# Mutating a minibinder against a DUF664 protein

The target is a DUF664 domain-containing protein from Flavobacteriales. Its site centres on a loop of charged, polar and hydrophobic residues, bordered by helices and a second loop.

Target sequence: MKDFLNDIFEYHYFYNQKLVAEFETHQEKIPQSTFNLFCHCLNAHQIWNARILKEEKFEVHQLHHLKDLPQLIDKNHAKTLQIIKEFDLAQVIPYQNSKGKSFSNSIRDILYHIANHYTHHKGQIVADFRRNKIEPLVTDYIFYKRDN

Starting binder, 93 residues: QNYTAAELERIYELNKMYAGNPEMRKQMRAQGQKADDDDDDVPTDEQLKAKLARLKALIEKVKAGQKLTPQELFFAGSRAGLALMVEQFLKSQ

Predicted starting complex, target first:
């Protein structure tokens, strides 16, 4: 299980770096809403890591300057690898939402949610690139595994 | 990488506006992408005040001629991102 999760997060880390390069190259063509969606993905990743590690959480809708994203991506990835290495994946994490409602989930389910959330929104981002005449990244996991 | 005191002061004022304006925060959430349950978590007033105090401490550090640590730069960058969100909201009004 831990080796599989490491592979999944290496895949997302690889494409997070590629996406930063695409935003740097195509700033004038990419809608602000597409960039905001990428910020949302990185915020959600940080928030879930912070819930497990009991650290300060980002706000889900906050933005980031493009120049700051490489450090955020590296920090998110390092924190997730630390969680996979050091925690029992069956450990249940209690948390509350902003309305005070209590929830709990295993670390395994949280990590899958992070990965699934990335896949969902990266599909939307790649579709936005195509709509704006930017050559879309090929993000299919199986194609990543063929080349990596 | 480093912020000037003037840059941090502007970031602080926008963060202060956000922290002191619950109606603005509510409107910004309503205009954002509808999130899953985990995306519905926002900081409390107490957490926002704590972030303002940390940011004010960084302003004083820079005014004293000191460089920010990598951890302080990361925190300042997060607050600059919040300030950018506030600026975009104000332009949309």
């Amino acid at each position: 299980m831990k080796d599989f999760l490491n592979d999944i997060f290496e895949y997302h880390y690889f494409y997070n770096q590629k996406l930063v390069a695409e935003f740097e190259t195509h700033q004038e063509k990419i809608p602000q809403s597409t960039f905001n969606l990428f910020c949302h993905c990185l915020n959600a990743h940080q928030i879930w890591n912070a819930r497990i590690l009991k650290e300060e959480k980002f706000e889900v809708h906050q933005l980031h300057h493009l120049k700051d994203l490489p450090q955020l991506i590296d920090k998110n990835h390092a924190k997730t690898l630390q969680i996979i290495k050091e925690f029992d994946l069956a450990q249940v994490i209690p948390y509350q939402n902003s309305k005070g409602k209590s929830f709990s989930n295993s670390i395994r389910d949280i990590l899958y949610h992070i990965a699934n959330h990335y896949t969902h929104h990266k599909g939307q981002i790649v579709a936005d690139f195509r709509r704006n005449k930017i050559e879309p990244l090929v993000t299919d996991y199986i194609f990543y595994k063929r080349d990596n | 990488q480093n912020y000037t005191a003037a840059e941090l002061e502007r970031i602080y004022e926008l963060n202060k506006m956000y922290a002191g304006n619950p109606e603005m925060r509510k409107q910004m959430r309503a205009q954002g992408q509808k999130a899953d349950d985990d995306d519905d978590d926002v900081p409390t007033d107490e957490q926002l005040k704590a972030k303002l105090a940390r940011l004010k401490a960084l302003i004083e550090k820079v005014k004293a001629g000191q460089k920010l640590t990598p951890q302080e730069l990361f925190f300042a960058g997060s607050r600059a991102g919040l300030a950018l969100m506030v600026e975009q909201f104000l332009k949309s009004q």

Every structure and effect on binding here comes from computation, not experiment. Each mutant is compared with its parent sequence, the best design so far.

## Pro70 to Leu, Phe74 to Leu

Introducing these two mutations is predicted to lower binding sharply, so the parent stays. In the binder's fourth helix, Phe74 rests against target Phe58, Gln71, Leu72 and Lys75, while Pro70 only grazes Gln71. The mutant cannot be placed reliably. Losing the aromatic ring is a plausible cause, though the proline may matter too.

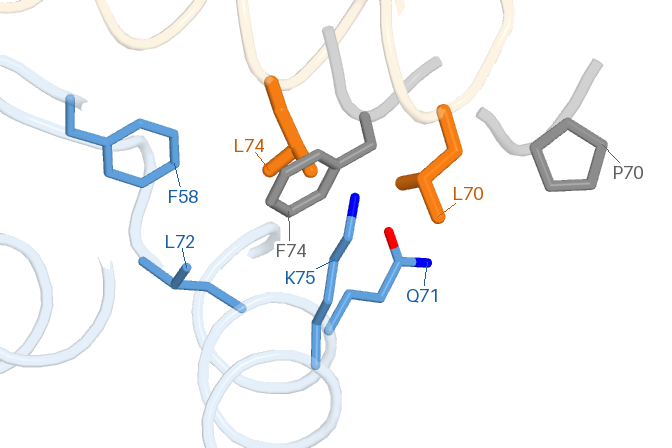
Phe74 to Leu and Pro70 to Leu (old gray, new orange), with target Phe58, Gln71, Leu72 and Lys75 (blue). Throughout, dashed lines are the polar contacts of just the one model drawn; a bond that most other predictions lack is treated as absent in the text.

## Asp37 to His, Ala80 to Thr

Per the model, binding moves strongly upward, and this mutant becomes the parent sequence. Neither new side chain holds a steady target contact, so local chemistry doesn't explain it. The binder shifts: its Gly81 forms a backbone hydrogen bond with target Leu63, and its Phe74 reaches target Glu56 and Lys57, while its Asp41 loses a salt bridge to that lysine.

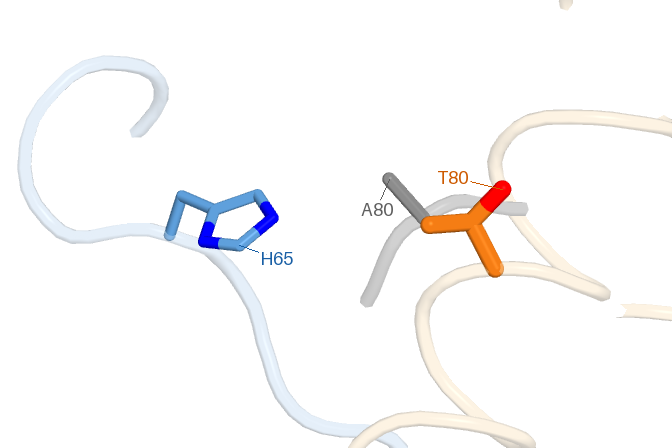
Ala80 to Thr, with target His65.

## Asp40 to Glu, Arg79 to Met

This pair appears to have little effect on predicted binding and is not kept. Binder position 40 gives up its hydrogen bonds to target Ser98, and neutral Met79 cannot keep arginine's salt bridge to target Glu59. New packing of binder Leu82 against target Glu59 and Gln62 may compensate.

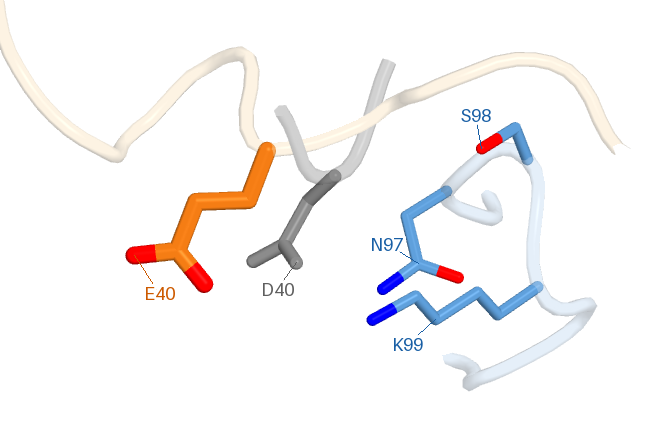
Asp40 to Glu, with target Asn97, Ser98 and Lys99.

## Gly77 to Asn, Ser78 to Tyr, Gly81 to Trp

Compared with the parent, these mutations produce far looser modelled binding. Binder Ser78 normally hydrogen-bonds to target Gln62, and binder Gly81 meets target Leu63 backbone to backbone. So close an approach probably leaves no room for three larger residues, and no convincing complex emerges.

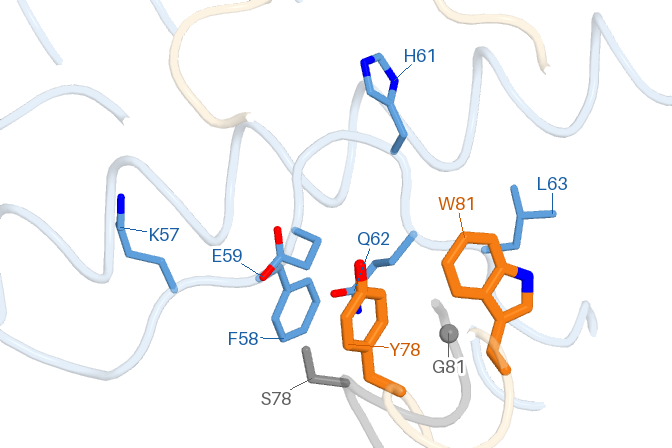
Ser78 to Tyr and Gly81 to Trp, with target Phe58, Gln62 and Leu63.

## Gln33 to Phe, Lys34 to Gly, His37 to Asp

Introducing these three is expected to raise binding, and all are carried forward. None of these binder loop positions previously held a steady contact. Now Phe33 lies against target Gln32, Gly34 brushes target His61, and Asp37 hydrogen-bonds to target His40, His117 and His121. The starting binder also has Asp37, without those bonds, so its surroundings probably matter, perhaps including glycine's flexibility.

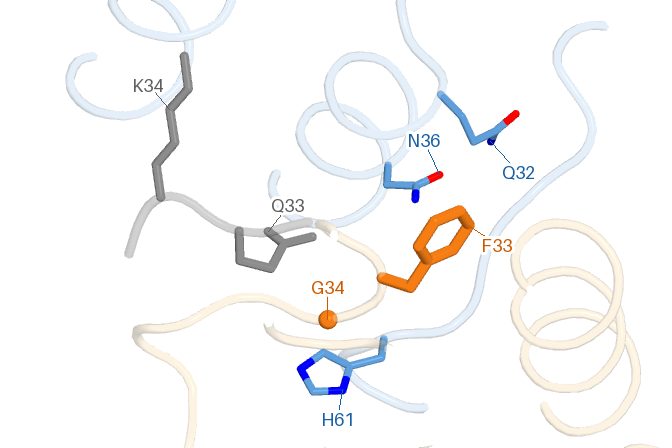
Gln33 to Phe and Lys34 to Gly, with target Gln32, Asn36 and His61 and the old binder laid onto the new pose.

## Arg54 to His, Gly77 to Arg

Per the model, binding moves downward from the new parent. Binder Arg54 forms a salt bridge with target Glu56, which the shorter, mostly neutral histidine loses. Arg77 offers little in return, just skimming target Gln62 and His64. The bridge from binder Asp41 to target Arg51 also goes.

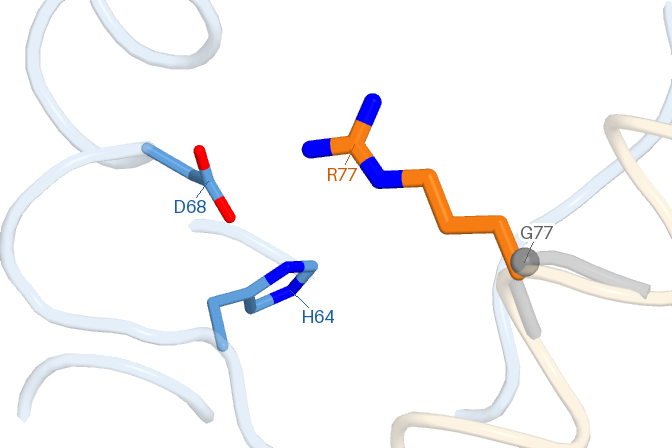
Gly77 to Arg, with target His64 and Asp68.

## Asp38 to Ser, Phe74 to Ser, Gly81 to Tyr

These mutations appear to impair predicted binding severely, leaving no dependable pose. In the parent, Asp38 hydrogen-bonds to target His40, and Phe74 covers target Glu56 through Phe58. Serine is probably too small for either job, and tyrosine may crowd the backbone contact with target Leu63.

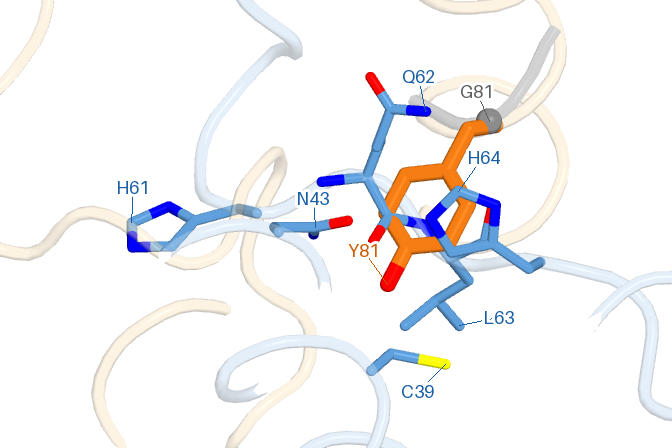
Gly81 to Tyr, laid onto the earlier pose, with target His61, Gln62, Leu63 and His64.

## Asp38 to Glu, Leu84 to Phe

Against the parent, this pair produces looser computed binding. Position 38 leaves target His40 and Val60, while position 84 moves from target Leu63, His64 and His65 to Gln32 and Ser33. The pose shifts, and the binder loop loses hydrogen bonds to target Asn36 and His61. With charge and hydrophobicity conserved, size or shape is the likely problem.

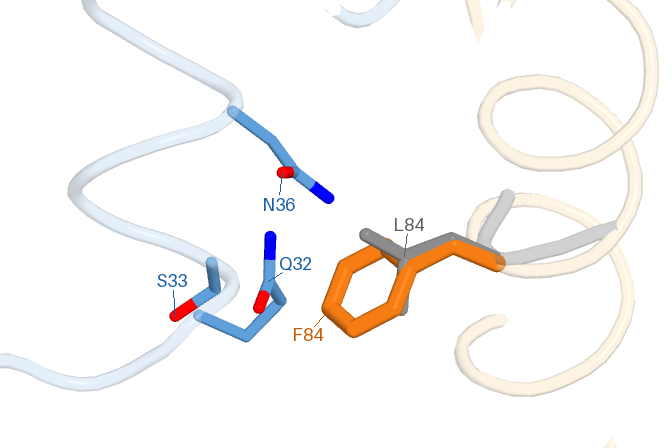
Leu84 to Phe, with target Gln32, Ser33 and Asn36 and the old binder laid onto the new pose.

## Gln47 to Phe, Phe74 to His

Introducing both is predicted to lower binding greatly. Phe47 still touches target Ser98 but cannot make glutamine's hydrogen bond to its backbone. His74 keeps the same target neighbours, though a more polar ring may suit them less. Binder Ala35 and Asp40 also lose backbone hydrogen bonds.

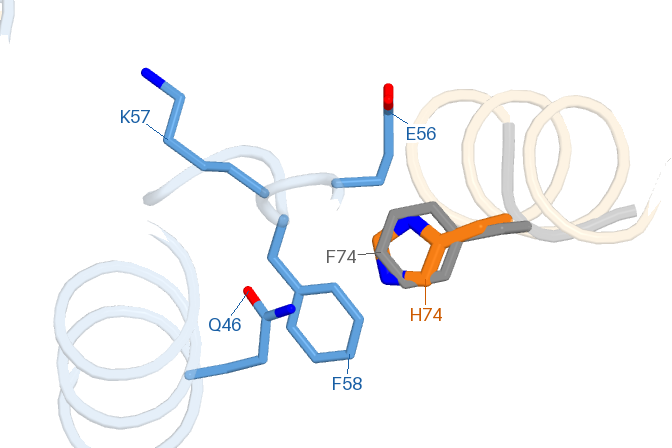
Phe74 to His, with target Gln46, Glu56, Lys57 and Phe58.

## Asp41 to Lys, Ser78 to Ala

Modelled binding moves steeply downward, and the mutant's placement is uncertain. In the parent, Asp41 pairs with target Arg51, so lysine would bring like charges together. Alanine also lacks the hydroxyl that Ser78 offers target Gln62. Either change could be responsible.

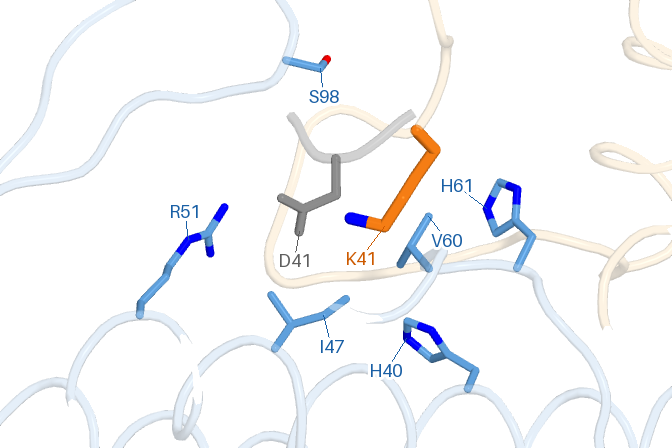
Asp41 to Lys, laid onto the earlier pose, with target Ile47, Arg51 and Val60.

## Gly32 to Thr, Phe74 to Lys

This pair appears to impair computed binding heavily, with no trustworthy complex to inspect. Binder Gly32 hydrogen-bonds through its backbone to target Asn36, in a geometry that branched threonine may resist. Lysine at 74 replaces the flat ring against target Phe58 with a flexible, charged chain.

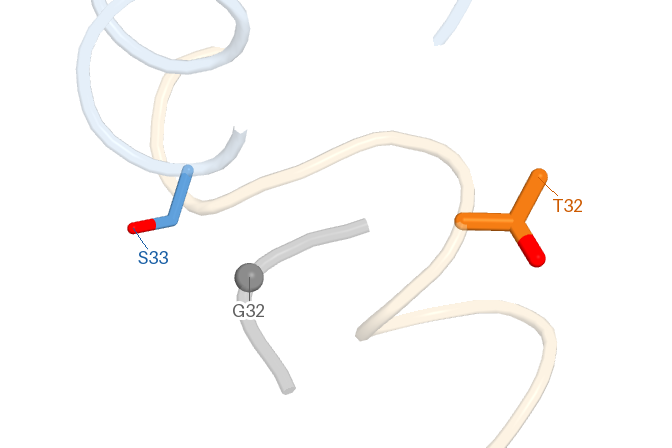
Gly32 to Thr, laid onto the earlier pose, with target Ser33.

## Gln47 to Val, Phe74 to Trp

Compared with the parent, these mutations produce much looser predicted binding. Valine loses the hydrogen bond to target Ser98. Tryptophan reaches target Gln46 and bonds to the backbone of target Glu56, but binder Ser78 lets go of target Gln62. The larger ring's new contacts apparently do not cover the losses.

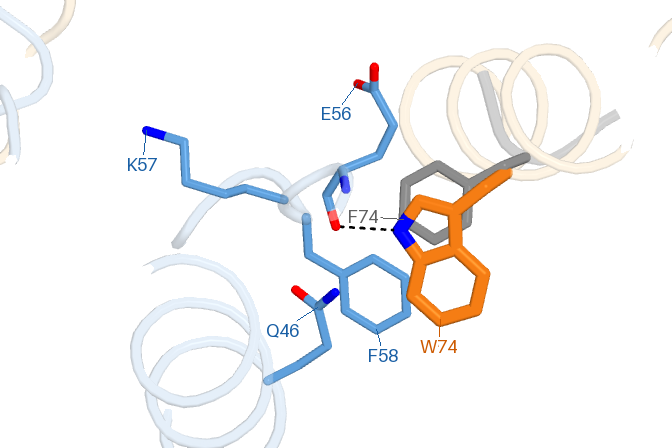
Phe74 to Trp, with target Gln46, Glu56, Lys57 and Phe58.

## Ala35 to Glu, Gln47 to Glu, Leu84 to Gln

Introducing these three is expected to lower binding. Glu35 retains the backbone bond to target His61, but Glu47, lacking glutamine's amide donor, loses the bond to target Ser98. Gln84 gains a hydrogen bond to target His65 while giving up packing against His64, possibly a poor exchange for a hydrophobic residue.

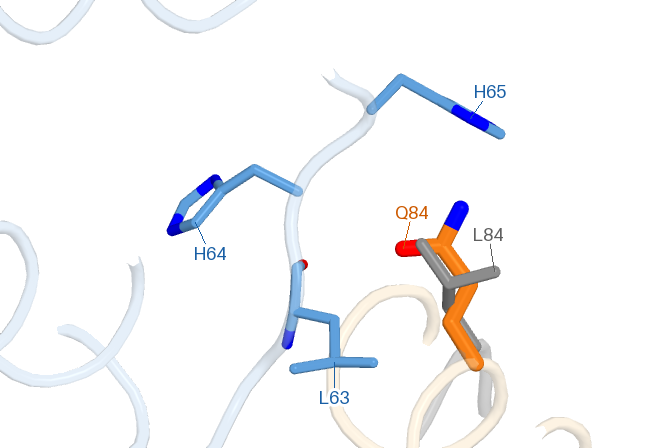
Leu84 to Gln, with target Leu63, His64 and His65.

## Asp40 to Tyr, Gln47 to His, Leu84 to Trp

Per the model, binding falls a long way, and no clear pose remains. In the parent, Asp40 hydrogen-bonds to target Asn97 and Ser98, Gln47 also holds that serine, and Leu84 fits against target Leu63 through His65. Bulky rings may disturb both patches at once.

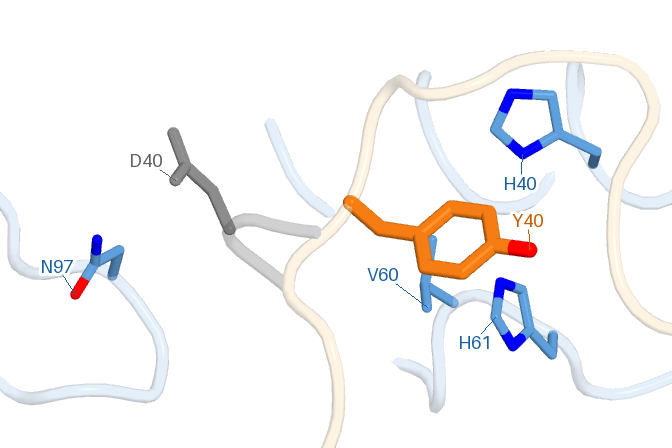
Asp40 to Tyr, laid onto the earlier pose, with target His40, Val60, His61 and Asn97.

## Val42 to Gln, Gln47 to His

These mutations appear to leave predicted binding about level, and the parent stays. Both positions lose their hydrogen bonds to target Ser98, and binder Asp41 loses its salt bridge. However, binder His47 now bonds to target Glu59, and binder Thr44 meets target Lys99, which may restore the balance.

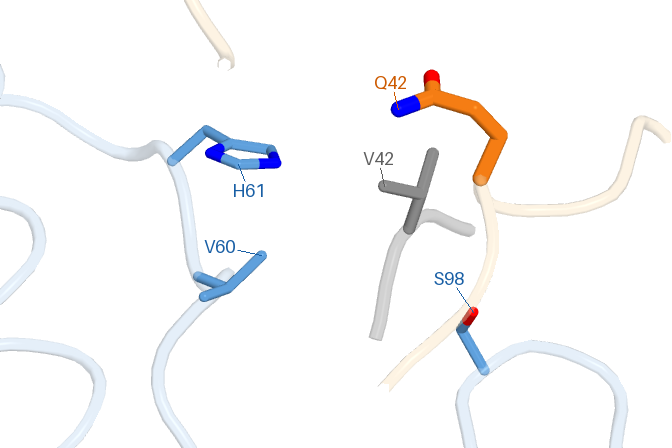
Val42 to Gln, with target Val60, His61 and Ser98.

## Asp40 to Gln, Ser78 to His, Met85 to His

Relative to the parent, this set produces far looser modelled binding and no credible placement. It alters the hydrogen-bond partners of target Asn97 and Gln62, and removes the methionine lying against target His61 and Leu63. Crowding at binder position 78 is one possible cause among several.

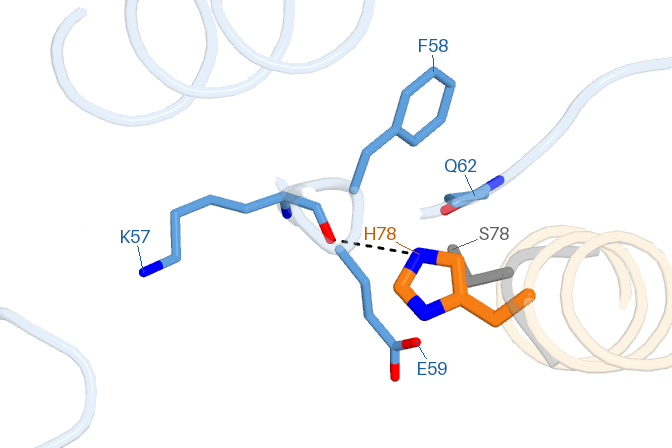
Ser78 to His, with target Lys57, Phe58, Glu59 and Gln62.

## What this target wants from a binder

The best design carries Gln33 to Phe, Lys34 to Gly and Ala80 to Thr, with Asp37 restored. Its predicted binding is far better than that of the start.

Final sequence: QNYTAAELERIYELNKMYAGNPEMRKQMRAQGFGADDDDDDVPTDEQLKAKLARLKALIEKVKAGQKLTPQELFFAGSRTGLALMVEQFLKSQ

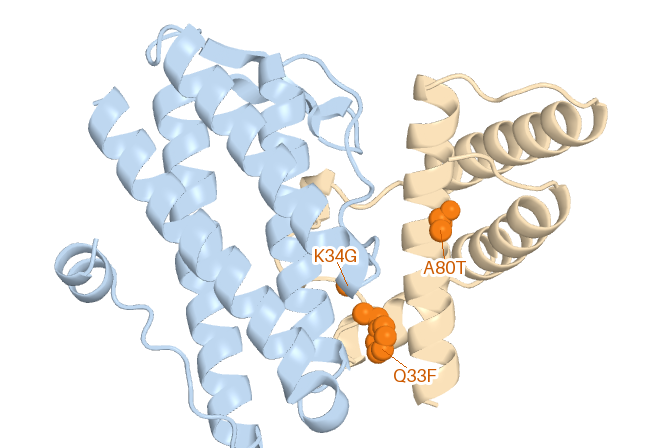
The final complex, with the target pale blue, the binder pale orange and side chains that differ from the start as orange spheres.

The predictions favor a helix lying close against the target's Glu56 to His65 loop. On the binder, that means phenylalanine at 74, small residues at 77, 78 and 81, and hydrophobic Leu84 and Met85, with Arg54 nearby to pair with target Glu56.

They also favor an acidic binder loop: Asp37 and Asp38 facing the target's histidines, Asp40 beside target Asn97, and Asp41 opposite target Arg51. Binder positions 40, 42, 47 and 79 can tolerate change, apparently when other contacts compensate.

The computed results argue against replacing binder Phe74, adding bulk at 78 or 81, or reversing the charge at 41. Because every mutant combines several mutations, these individual preferences remain inferences.